# A nanobody against the heme-motif face of cytochrome c

A cysteine from the CXXCH motif, the classic heme attachment site, marks the patch of this monoheme cytochrome c variant that our nanobody faces. All structures and outcomes here come from computation, not from measurement.

The target: MSIQSLCKISVIAVSLAGLFMSQSANAGEGENVYKKYCQACHQPNGKGMQGVFPPLAGNTNIKDNPDYIAKTIINGKSGALTVNGTNYNGAMPPMGYLKDADIATLANYINTDLAGGSETITAEAVASLR

The starting nanobody: QVQLQESGGGLVQAGGSLRLSCAASGRTGGIFSMGWFRQAPGKEREFVATVTWSNGRTVYADFVKGRFTLSRDNAKNMVYLQMNSLKPEDTAVYYCGALALVIVGGDPEWGFYWGQGTQVTVSS

This is the structural model for those sequences.
């Protein structure tokens, strides 16, 4: 077996490793903002805490309604709420102090990555919801 | 960080009373809410009662309505759960929980903090 055959195998392996690293980098921005402001209550995968914090994952009240998600981030929410047949009765602090770009990033991450939707909102649209 | 210390659990007869206390300590930019949760063996943790710190609004789970009273002392960062007319099904570990704003690396972040739990056992 020639030394040239071993070199070809090494080149292929390097290319595959590069592809995997690209995937990790693209997942970070929305998840990082979510970790900072939302994850303590709604948990890493958005499943919330039974009877305490409602899930964002698979939440049919918020799916494909990024305007509603953004308004909720800005204004907070309290009182009785039913999510996917489960009752919640807590309080979410208002986070209107966040930048419009961060609120848009959160609303889009929550809708697309957690709730299973596809609609997005811009920072400009967030500004108009204030 | 925020630490929560519960006290007041114990063994009581059905129909009896207990008073749970929880003290919050540590660095905080402000408590938003504090409350009580419970977990019976083999069951998921469930909400009992909470108070919003700024306005004193209390909320109770349906199963405790009329029997438990949540109160607070803002100056001491404490909440109290007065539990009356206790039933065997109230047997659980009771956890204090707090939602607080804390400074992490210069930035404000929301954290939810748990106490270690206190055992409440109600015998028939």
């Amino acid at each position: 077996m020639s030394i040239q055959s071993l070199c070809k195998i090494s080149v292929i392996a390097v290319s595959l490793a590069g592809l995997f690293m690209s995937q990790s980098a693209n997942a970070g921005e929305g998840e990082n903002v979510y970790k900072k402001y939302c994850q303590a209550c709604h948990q890493p995968n958005g499943k919330g805490m039974q009877g305490v914090f409602p899930p964002l994952a698979g939440n049919t009240n918020i799916k494909d309604n990024p305007d509603y998600i953004a308004k909720t981030i800005i204004n907070g929410k309290s009182g009785a709420l039913t999510v996917n047949g489960t009752n919640y009765n807590g309080a979410m602090p208002p986070m209107g102090y966040l930048k419009d770009a961060d609120i848009a990033t959160l609303a889009n991450y929550i809708n697309t990555d957690l709730a299973g939707g596809s609609e997005t909102i811009t920072a400009e649209a967030v500004a108009s919801l204030r | 960080q925020v630490q929560l210390q519960e006290s007041g659990g114990g063994l009581v007869q059905a129909g009896g009373s207990l008073r749970l206390s929880c003290a919050a300590s540590g660095r905080t930019g402000g408590i938003f809410s504090m409350g009580w949760f419970r977990q019976a063996p083999g069951k998921e943790r469930e909400f009992v009662a909470t108070v919003t710190w700024s306005n004193g609004r209390t909320v109770y789970a349906d199963f405790v309505k009329g029997r438990f009273t949540l109160s607070r002392d803002n100056a001491k960062n404490m909440v109290y759960l007065q539990m009356n007319s206790l039933k065997p099904e109230d047997t659980a570990v009771y956890y204090c929980g707090a939602l607080a704003l804390v400074i992490v690396g210069g930035d404000p972040e929301w954290g939810f903090y748990w106490g270690q739990g206190t055992q409440v056992t109600v015998s028939s």

Numbering runs sequentially along each chain, with no antibody scheme. The cysteine is the target's C41, which meets binder L99 in CDR3. Nearby, binder F32 and W110 rest against the target loop around P93, and binder D107 forms a salt bridge with the target's helical K36. Each candidate is built on the running best and compared with it.

## CDR2 and the helical edge

The first candidate carries N55D and R57S in CDR2, and it ranks lower. Position 55 makes no lasting contact either way, while serine gives up the arginine's light touch on target G79, N89 and G90. That loss, or the more negative charge, may be the cost.

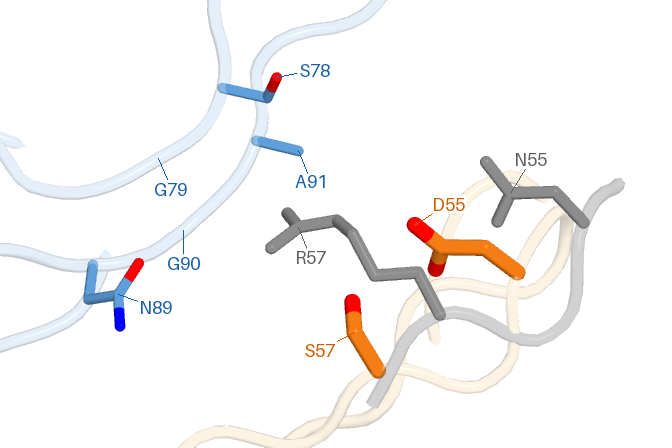
R57S and N55D near target G79, N89 and G90, with old side chains in gray, new ones in orange and target residues in blue. Here and below, any dashes link polar atoms that lie close in one sampled model; a bond that most other predictions lack is treated as absent in the text.

With I103P and G111T in CDR3, the modelled interface improves greatly. Position 103 stays off the target, and 111 still only grazes target A40. The gain appears next door: binder W110 adds a backbone-to-backbone hydrogen bond with K36 and settles against target Y37, although binder F37 leaves V52. Both new residues restrict the backbone, so they may hold the loop in a useful shape. This becomes the running best.

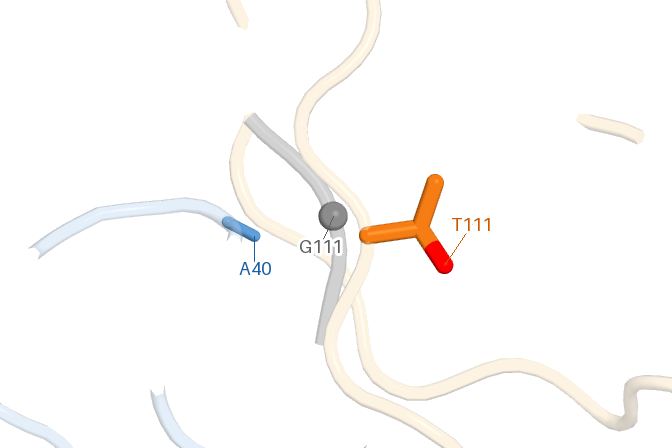
G111T beside target A40.

## CDR3 and CDR1 around K36 and P93

R57Y in CDR2 with W110Y in CDR3 is predicted to bind more weakly. Y57 gains a hydrogen bond to target N89 and contact with G90. Y110 keeps P93 and Y97 but loses Y37, M95 and the backbone bond to K36, whose salt bridge passes from binder D107 to E109. A single ring seems too small to span what tryptophan does.

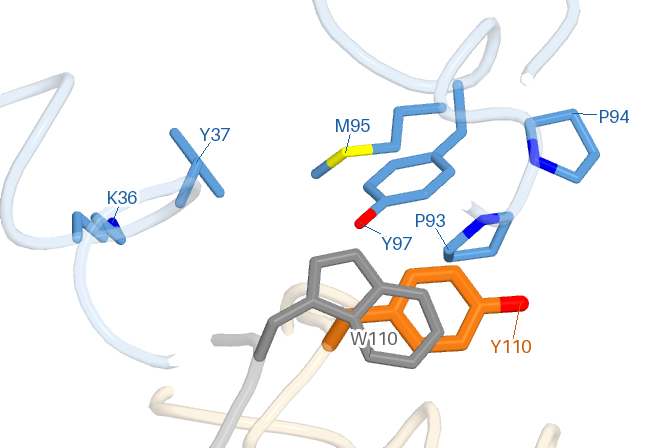
W110Y among target K36, Y37, P93, M95 and Y97.

Two CDR3 swaps, D107W and W110L, are expected to reduce affinity sharply. The model cannot place this binder reliably, so its contacts are unknown. The swaps remove both the acid that pairs with K36 and the broad ring reaching from Y37 to Y97.

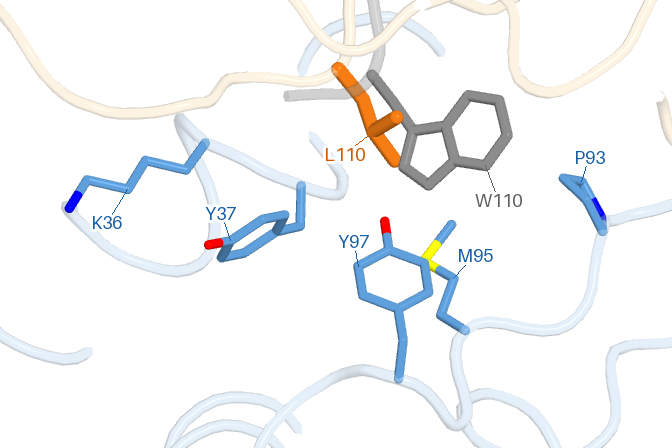
W110L with target K36, Y37, P93, M95 and Y97.

Combining F32I in CDR1 with T111W in CDR3 ranks far lower. Isoleucine loses the phenylalanine's hold on target A91, M92 and P93, and the bulky W111 still only brushes A40. The binder shifts, with its framework residues E44 and R45 meeting target Q50 and V52, while its V59 leaves N89.

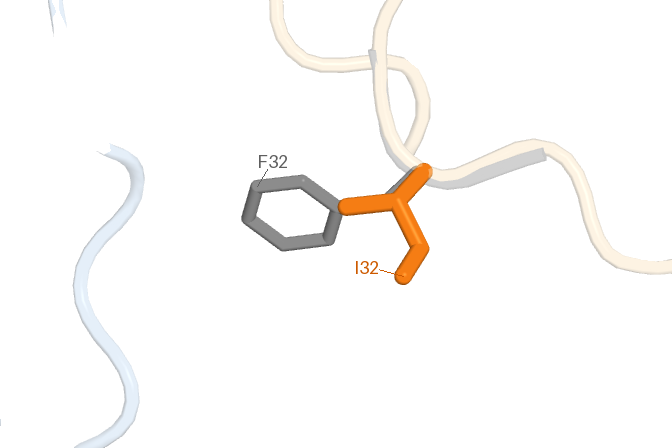
F32I with the old binder laid onto the new pose, where no target residue is close enough to draw.

The modelled interface deteriorates badly with L99F and L101D in CDR3, and no dependable arrangement emerges. The original leucines lie against target C41 and P93 (L99) and Y97 (L101). Phenylalanine may crowd the first spot, and aspartate puts charge where a greasy side chain sat.

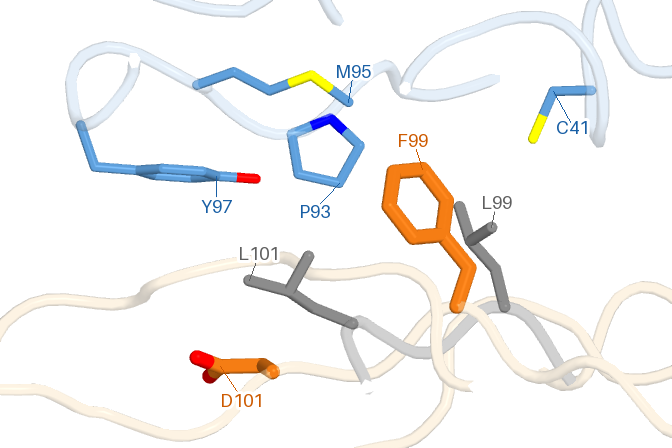
L99F and L101D near target C41, P93, M95 and Y97.

D107V and P108I, also in CDR3, give a candidate predicted to bind much more weakly. Valine cannot form the K36 salt bridge, and I108 only skims target Y37, as proline did. Binder F112 gains A40, but W110 loses Y37 and its backbone bond to K36, suggesting that this stretch supports the tryptophan's placement.

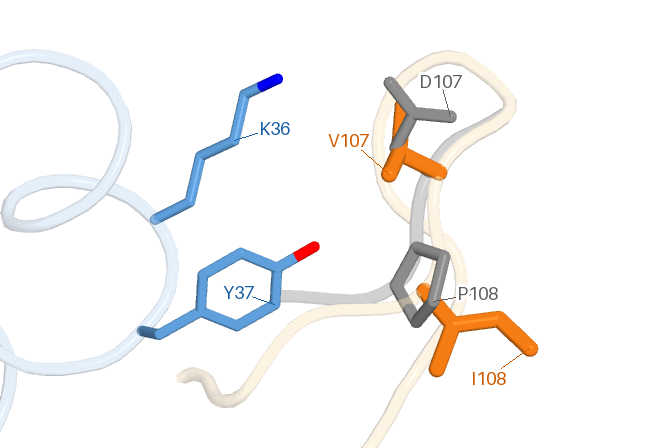
D107V and P108I beside target K36 and Y37.

Next come R57N in CDR2 and E109Q in CDR3, which rank lower. Asparagine drops the arginine's faint contact with target S78. Glutamine still leans on K36, but without a complementary charge. These small contact changes do not clearly explain the result.

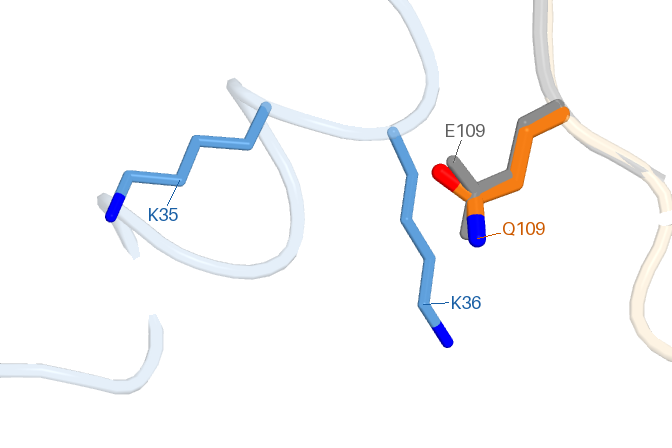
E109Q beside target K35 and K36.

F32R in CDR1 plus L101F in CDR3 is expected to reduce affinity greatly, and the binder's position becomes uncertain. Arginine brings charge to the nonpolar A91–P93 stretch of the target, a plausible mismatch, though the larger residue at 101 could also disturb the fit by Y97.

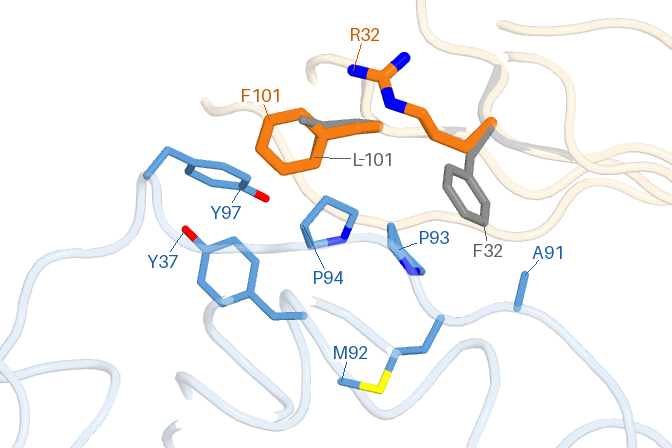
F32R and L101F, laid onto the earlier design's pose, near target Y37, A91, M92, P93 and Y97.

A candidate with R57L in CDR2 and L99E in CDR3 ranks far lower, again without a trustworthy placement. R57 was only at the fringe of target S78, whereas L99 covered C41 and P93. Burying a carboxylate there would probably be costly.

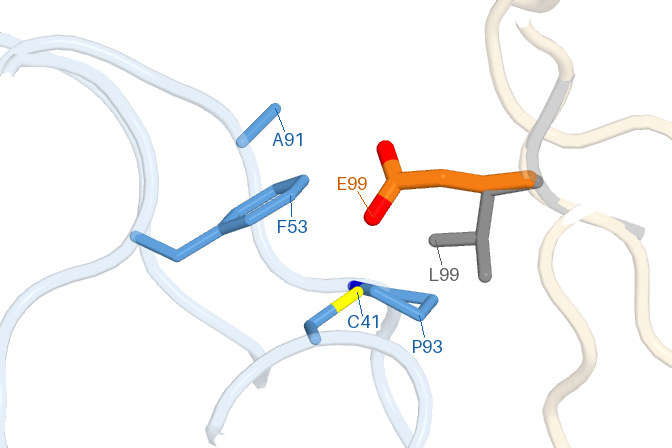
L99E, laid onto the earlier design's pose, near target C41, F53, A91 and P93.

The CDR3 pair D107E and F112M is expected to enhance affinity. Methionine keeps the contact with target F53, perhaps fitting more easily than a rigid ring. Glutamate retains the charge but shows no steady bridge to K36 in this model. The contacts leave the gain unexplained, and both swaps enter the running best.

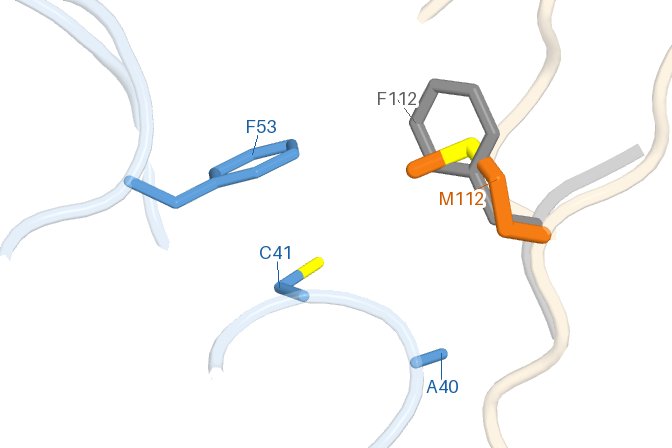
F112M with target A40, C41 and F53.

## The loops around N89, P93 and Y97

With R57P in CDR2 and L101N in CDR3, the modelled interface deteriorates sharply. In the running best, R57 now hydrogen-bonds to target N89 and the backbone of G90, which proline cannot do. The polar N101 also keeps only a trace of leucine's contact with Y97.

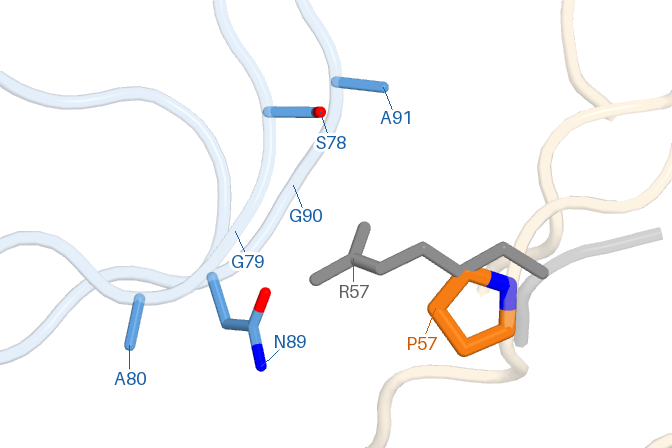
R57P near target S78, G79, N89, G90 and A91.

V59Y in CDR2 with T109 replacing glutamate in CDR3 (E109T) is predicted to bind more tightly. Valine reached only target N89, while tyrosine spreads across S78, G79, N89, G90 and A91. These mostly small residues probably leave room for a flat ring. T109 stays against K36. Binder R57 loses its bond to N89, but the backbone of Y60 gains one, and binder F37 regains V52. This is the new running best.

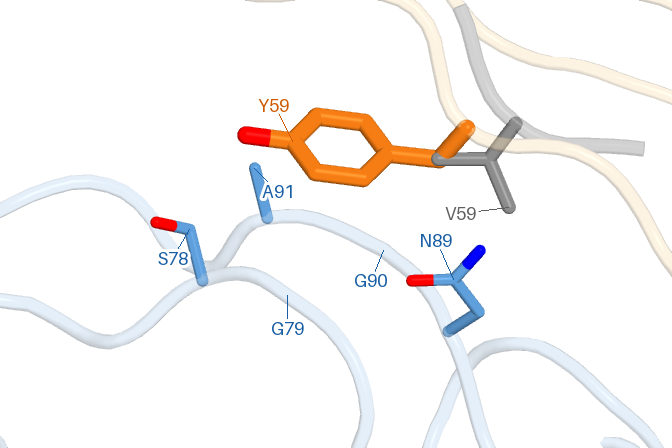
V59Y with target S78, G79, N89, G90 and A91.

Tyrosines in CDR1 and CDR3, F32Y and L101Y, rank far lower. Y32 keeps target A91, M92 and P93, and Y101 makes fuller contact with Y97. In the framework, F37 loses M49, and F47 trades G51 for N89. The extra bulk may nudge the binder, though the contacts hardly account for so large a drop.

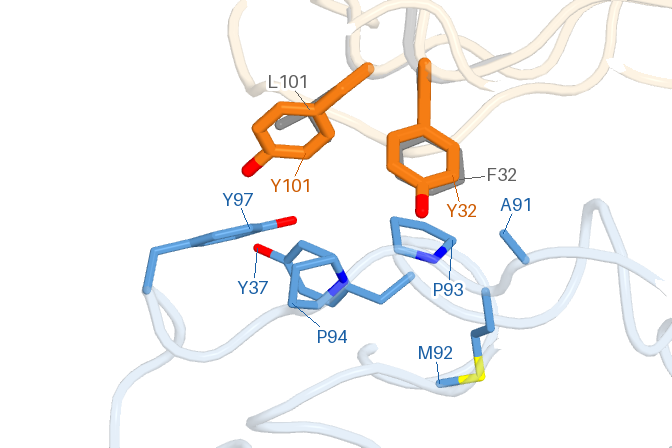
F32Y and L101Y near target Y37, A91, M92, P93 and Y97.

L101M and T109S in CDR3 leave the ranking essentially unchanged. Methionine rests on target Y37 where leucine lightly met Y97, serine still contacts K36, and binder W110 loses M95. These conservative swaps seem tolerated together, but they are not carried forward.

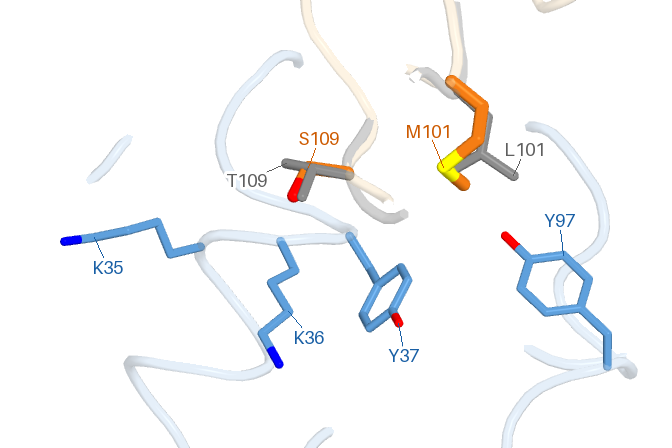
T109S and L101M near target K35, K36, Y37 and Y97.

Y59E in CDR2, paired with T109S in CDR3, is expected to reduce affinity. Glutamate hydrogen-bonds to the backbone of target G79 and keeps N89 and G90, but gives up S78 and A91. Binder F47 and D62 also reach N89. Since S109 keeps K36 and appeared tolerable before, the missing ring is the likelier cause.

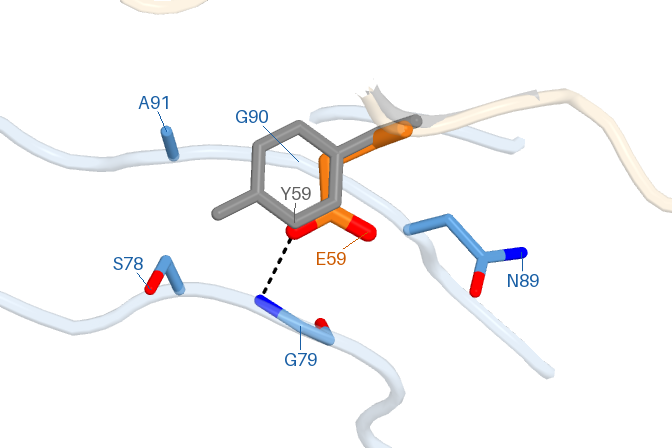
Y59E with target S78, G79, N89, G90 and A91.

F32Y in CDR1 and Y59T in CDR2 are predicted to bind far more weakly. Y32 adds target P94 to its contacts, while T59 retreats to N89 alone, hydrogen-bonding to its backbone. Lost coverage probably matters, but both candidates with Y32 fall steeply, so its hydroxyl is also suspect.

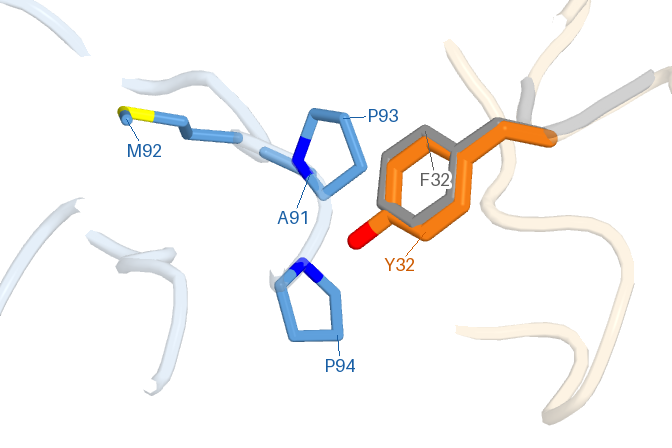
F32Y beside target A91, M92, P93 and P94.

## The whole interface

The best design overall carries V59Y, I103P, D107E, E109T, G111T and F112M. It ranks far higher than the start, and its interface is predicted with confidence.

Its sequence: QVQLQESGGGLVQAGGSLRLSCAASGRTGGIFSMGWFRQAPGKEREFVATVTWSNGRTYYADFVKGRFTLSRDNAKNMVYLQMNSLKPEDTAVYYCGALALVPVGGEPTWTMYWGQGTQVTVSS

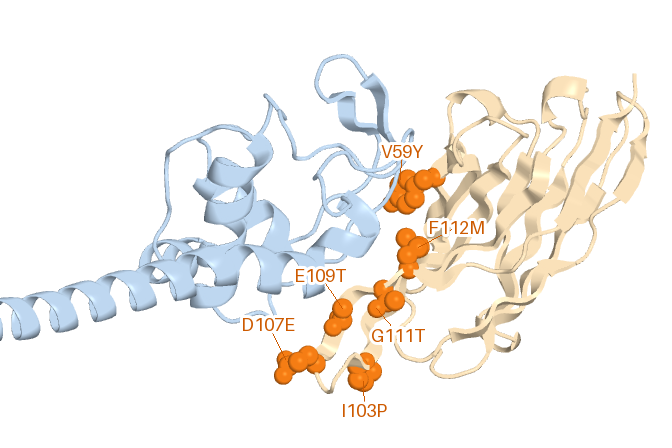
The final complex, with the target in pale blue, the binder in pale orange and side chains that differ from the start as orange spheres.

Every swap arrived with a partner, so preferences at single positions are inferences. The predictions favor a hydrophobic core around target P93, built from binder F32 on A91–P93, L99 against C41, and W110 spanning Y37, M95 and Y97 while its backbone bonds to K36. A proline at 103 with a threonine at 111 appears to support that arrangement.

Around this core, they favor tyrosine at 59 over the target's S78–G79 and N89–A91 loops, and an acid at 107, where glutamate bridges to K36 in the final model. Position 109 can be small and polar. Methionine suits 112 against F53, while framework F37, F47 and W114 cover the target's M49–V52 loop. Leucine or methionine fits at 101, and every candidate that replaces R57 ranks lower.

The changes to avoid, on these predictions, are charges at 32, 99 or 101, larger rings at those same positions, smaller side chains at 110 or in place of Y59, and nonpolar residues at 107.